Mutating a minibinder against a NadR/Ttd14 AAA domain-containing protein

Target sequence: MERYSPFIITGGPGAGKTTLLDALAAHHCVTFSEVPRMLIEEQSKQEDGILPWNQLAAFAELCFIEMMRQKHKASSSESLSFLDRAIPDICAYLNFGNEQVPSEVLEQAKTGYQSIVFTCEPNIETYVQDEVRPYPFEEALQIHRQLIKQYQSLGYRCITVPFSHLDQRVDFVLTESYAHLGLMA

Starting binder: MSDKEAAKKILKVIKENFKKAEELKKEIKENGGDDDDLRSKALFLWLQVDIAAEVLRSLLKRQ

All structures and binding changes here are computed predictions for each variant, not measurements.

With p.Phe18Trp, predicted engagement with the target likely holds steady. This position in the binder's first helix rests against target Pro134. The larger ring keeps that contact and also reaches Tyr135, without evident benefit. The starting binder remains the parent sequence.

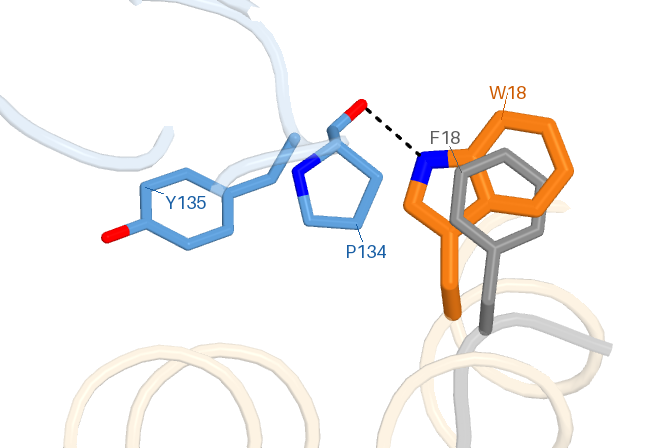
Binder p.Phe18Trp beside target Pro134 and Tyr135, with the old side chain gray, the new one orange and target residues blue. Each close-up shows one of several predicted models, with close polar atoms joined by dashes; the text counts only contacts that most of the models share.

After p.Leu47Val, p.Val55Ile and p.Leu59Arg, modelled binding falls below that of the parent sequence. All three lie in the second helix, where Leu47 meets target Tyr93, Phe96 and Ile143, Val55 meets Arg37, Ile40 and Glu41, and Leu59 meets Glu41. A shorter valine may underfill the hydrophobic site at 47, but the mutant has no reliable modelled placement to confirm this. It is dropped.

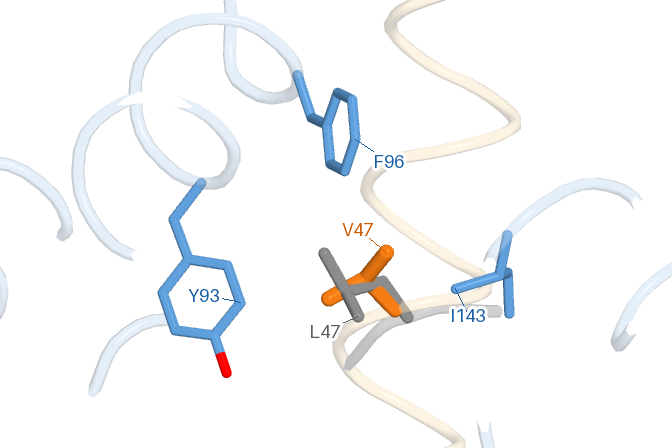
Binder p.Leu47Val with target Tyr93, Phe96 and Ile143.

The mutant combining p.Phe18Met, p.Leu47Pro and p.Arg62Pro is flagged for a large drop in predicted affinity and set aside. It replaces the ring on target Pro134, the leucine against Tyr93 and Phe96, and the arginine paired with Glu41. Its docking is uncertain. Proline lacks a backbone NH, so a disrupted second helix is a plausible contributor.

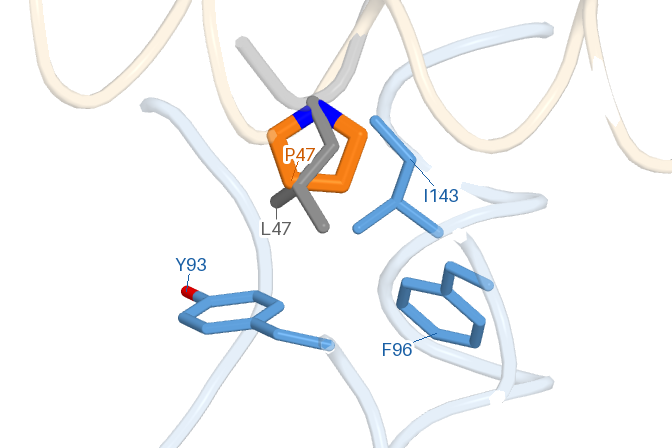
Binder p.Leu47Pro with target Tyr93, Phe96 and Ile143.

It seems from the model that p.Ala6Gly, p.Phe18Met and p.Val55Ile together bind far less strongly than the parent sequence, which stays. Binder Ala6 only grazes target Ser44 and Lys45, but glycine can loosen a helix. The other two mutations have each appeared in a losing mutant already. Without a dependable complex, their effects cannot be separated.

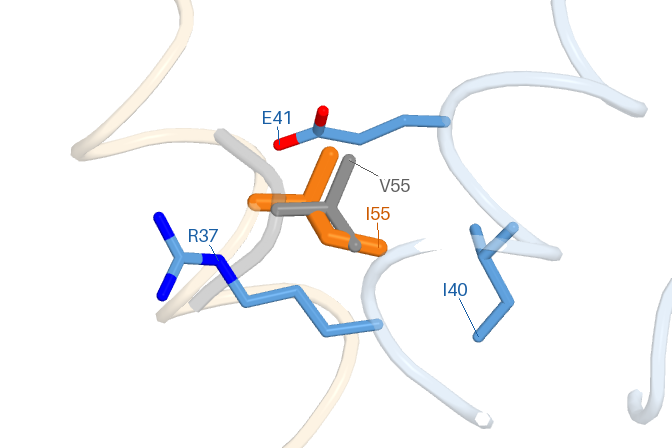
Binder p.Val55Ile with target Arg37, Ile40 and Glu41.

Next to the parent sequence, the p.Met1Ala, p.Ile10Asp and p.Ile51Phe mutant is predicted to bind worse and is discarded. Originally, Met1 lies against target Lys45, Ile10 against Trp53, and Ile51 against Ile40 and Tyr93. Aspartate is a poor partner for a tryptophan face, and a rigid phenyl ring may not fit at 51. Both ideas are tentative, since the model cannot place this binder with confidence.

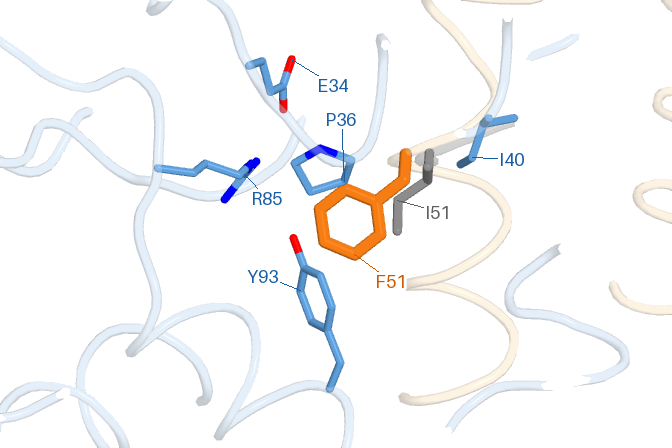
Binder p.Ile51Phe with target Glu34, Pro36, Ile40, Arg85 and Tyr93.

Carrying p.Leu43Thr, the modelled complex appears about as stable as before. Leucine in this second-helix position touches target Phe96 and Gln142, whereas threonine touches Ile143 and Gln146. Binder Trp46 and Ser58 gain hydrogen bonds to target Glu139 and Glu41, respectively. The changes may offset one another, and Leu43 is retained.

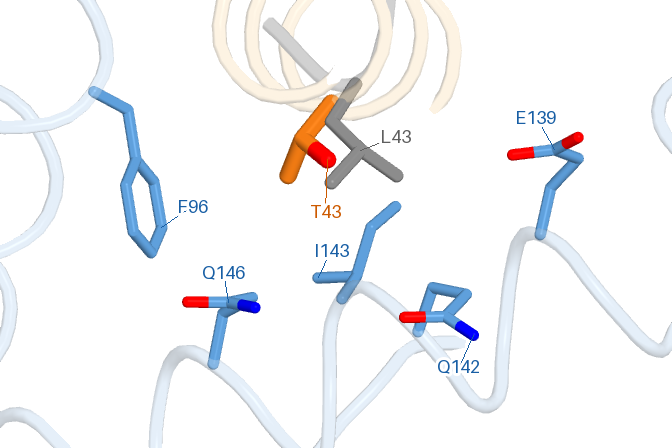
Binder p.Leu43Thr with target Phe96, Glu139, Gln142, Ile143 and Gln146.

With p.Trp46Phe, p.Gln48His and p.Val55Lys, predicted engagement fades sharply, so none is kept. In the parent sequence, Trp46 lies on target Tyr135 and Glu139, Gln48 on Trp53, and Val55 across Arg37, Ile40 and Glu41. Lysine at 55 could bring unwelcome charge near target Arg37, though no trustworthy arrangement emerges to show the cause.

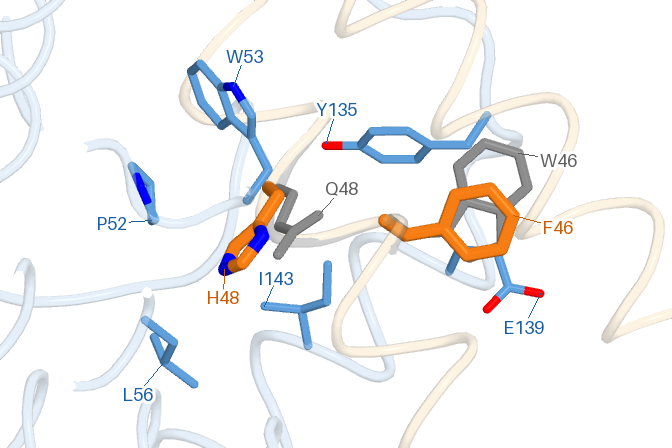
Binder p.Trp46Phe and p.Gln48His with target Pro52, Trp53, Leu56, Tyr135, Glu139 and Ile143.

Per the model, binding after p.Ser40Asn, p.Gln48Met and p.Ile51Arg moves upward. Binder Arg51 keeps isoleucine's contacts with target Ile40 and Tyr93, and adds a salt bridge to Glu34 and a hydrogen bond to Tyr93, despite nearby Arg85. Its long stem and charged tip seem suited to this partly hydrophobic, partly polar site. Binder Met48 extends the Trp53 contact to Pro52, while Asn40, like serine, only brushes Phe96. No mutation can be credited alone, and all three enter the parent sequence.

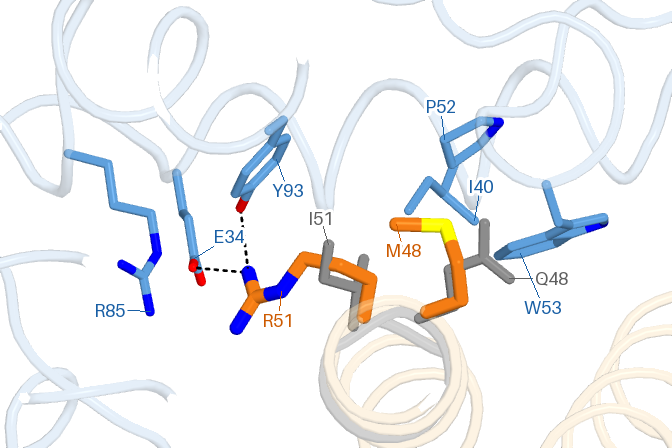
Binder p.Ile51Arg and p.Gln48Met with target Glu34, Ile40, Pro52, Trp53, Arg85 and Tyr93.

For p.Lys25Leu, p.Asp50Asn and p.Leu56Met, predicted affinity is sharply down. Binder Leu25 still touches target Glu139 but cannot form lysine's salt bridge. Binder Asn50 preserves the Pro13 contact and the hydrogen bond to Tyr135 without aspartate's charge, and Met56 sits more firmly on Val132. Binder Ala6 and Lys9 also lose their hold on target Lys45 and Ser44. The removed charges may matter, and the mutant is dropped.

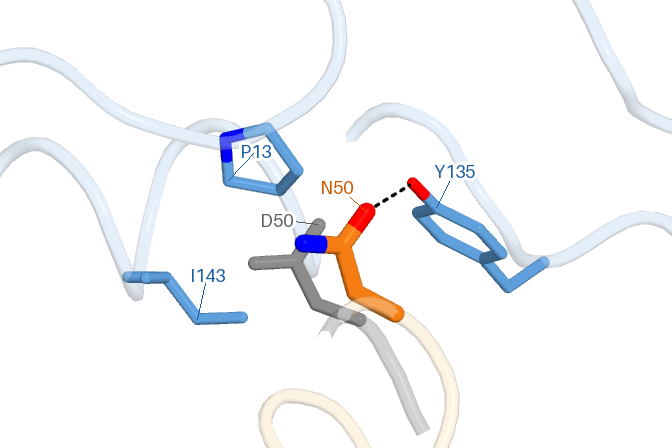
Binder p.Asp50Asn with target Pro13, Tyr135 and Ile143.

The p.Ala52Phe mutant seems, in the prediction, to bind less strongly than the parent sequence. Alanine in the second helix sits against target Trp53. Phenylalanine also reaches Ile40, Leu51 and Pro52, but binder Ile10 loses Trp53. The ring probably crowds a site that already fits, so Ala52 stays.

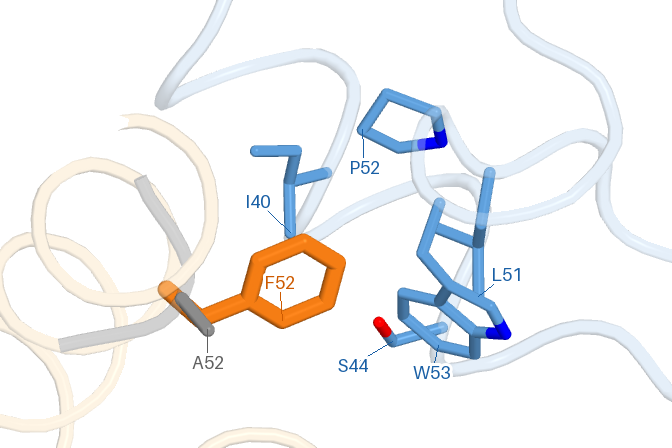
Binder p.Ala52Phe with target Ile40, Ser44, Leu51, Pro52 and Trp53.

Against the parent sequence, p.Leu47Gln, p.Ala52Leu and p.Arg57Leu together are expected to bind far worse and are not kept. They put a polar amide against target Tyr93 and Phe96, add bulk beside Trp53, and remove the charge near Val132 and Arg133. The first two echo earlier losses at those positions, but the binder's placement is too uncertain to assign blame.

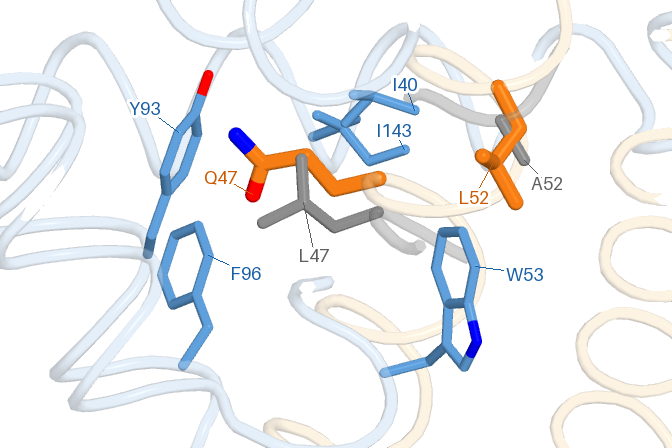
Binder p.Leu47Gln and p.Ala52Leu with target Ile40, Trp53, Tyr93, Phe96 and Ile143.

With p.Ala53Met, the predicted complex looks about as stable as that of the parent sequence. Alanine only skims target Val132 and Arg133, while methionine settles on Val132 and Pro134, and binder Val49 loses Tyr135. This loop apparently accommodates a longer side chain without rewarding it. Ala53 stays.

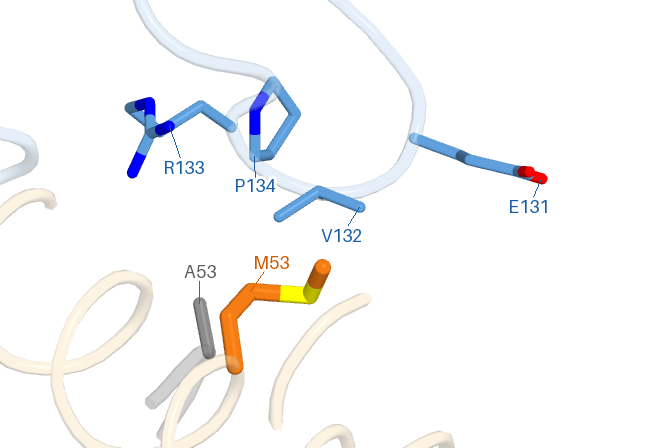
Binder p.Ala53Met with target Glu131, Val132, Arg133 and Pro134.

The p.Asp3Asn, p.Arg57Tyr and p.Leu60Ala mutant likely engages the target more weakly in the model. Binder Asn3 escapes repulsion from target Glu41 but trades a salt bridge with Lys45 for a hydrogen bond. Binder Tyr57 lies on Val132 and Arg133 without arginine's like charge, and Ala60 gives up a faint Val132 contact. Binder Glu54 even gains a salt bridge to Arg133, so the contacts do not clearly explain the loss. The parent sequence stands.

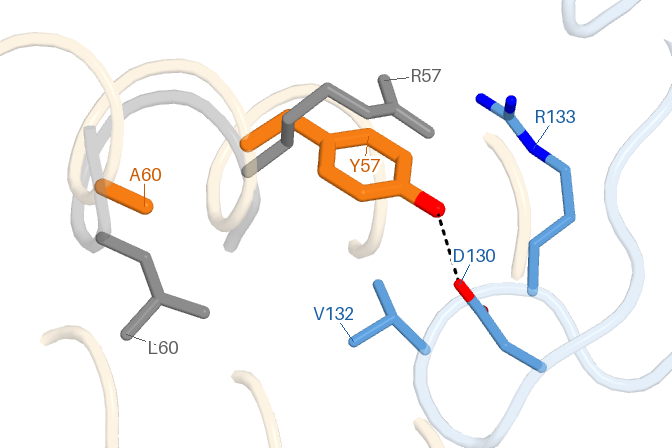
Binder p.Arg57Tyr and p.Leu60Ala with target Asp130, Val132 and Arg133.

After p.Leu43Phe, p.Val49Met and p.Arg57Glu, modelled binding rises. Binder Glu57 keeps the Val132 contact and turns repulsion from target Arg133 into a salt bridge, which neither leucine nor tyrosine could offer. Binder Phe43 adds Gln146 to the Phe96 and Gln142 contacts. Binder Met49 keeps Tyr135 but leaves Pro134, and Trp46 shifts from Tyr135 toward Ile143. The charge reversal is an appealing explanation, although it is not tested alone. This becomes the parent sequence.

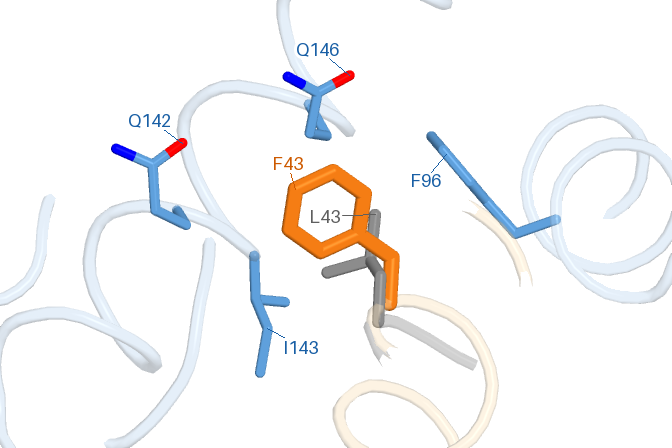
Binder p.Leu43Phe with target Phe96, Gln142, Ile143 and Gln146.

For p.Trp46Leu, predicted affinity is up. Leucine keeps tryptophan's contacts with target Glu139 and Ile143 and recovers Tyr135, while binder Asp50 now reaches Ile143. A compact aliphatic side chain may let the second helix seat better here, at least beside Phe43 and Met49. The mutation is kept.

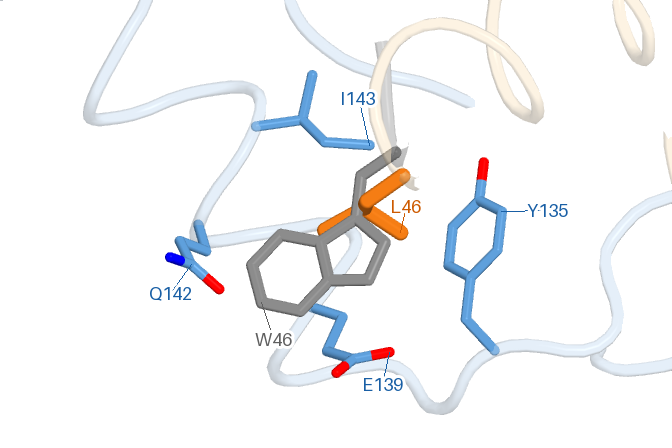
Binder p.Trp46Leu with target Tyr135, Glu139, Gln142 and Ile143.

The best design carries p.Ser40Asn, p.Leu43Phe, p.Trp46Leu, p.Gln48Met, p.Val49Met, p.Ile51Arg and p.Arg57Glu. It is predicted to bind far better than the starting binder, with a confidently modelled interface.

Final binder: MSDKEAAKKILKVIKENFKKAEELKKEIKENGGDDDDLRNKAFFLLLMMDRAAEVLESLLKRQ

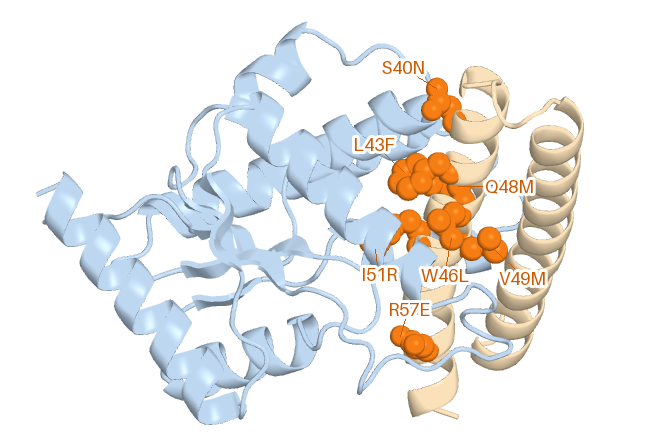
The whole final complex, with the target pale blue, the binder pale orange and side chains that differ from the start as orange spheres.

The predictions favor a second helix that fits hydrophobic side chains closely to the target. Binder Phe43, Phe44 and Leu47 cover the patch around target Phe96, and Leu46 and Met49 meet Tyr135. Binder Met48 and a small Ala52 lie against Trp53, joined by Ile10 and Val13 from the first helix, while Val55 covers Ile40. Only Leu46 is shown to improve the prediction as a single mutation.

Around this core, the predictions favor complementary charges: binder Arg51 with target Glu34, Asp50 and Glu57 with Arg133, Glu54 with Arg85, Lys25 with Glu139, Asp3 with Lys45, and Arg62 with Glu41. They disfavor bulk at binder position 52 and give no reward for enlarging 18 or 53. On the weaker evidence of combined mutations, they also argue against replacing Leu47 or Val55, neutralizing paired charges, and putting proline or glycine in the helices.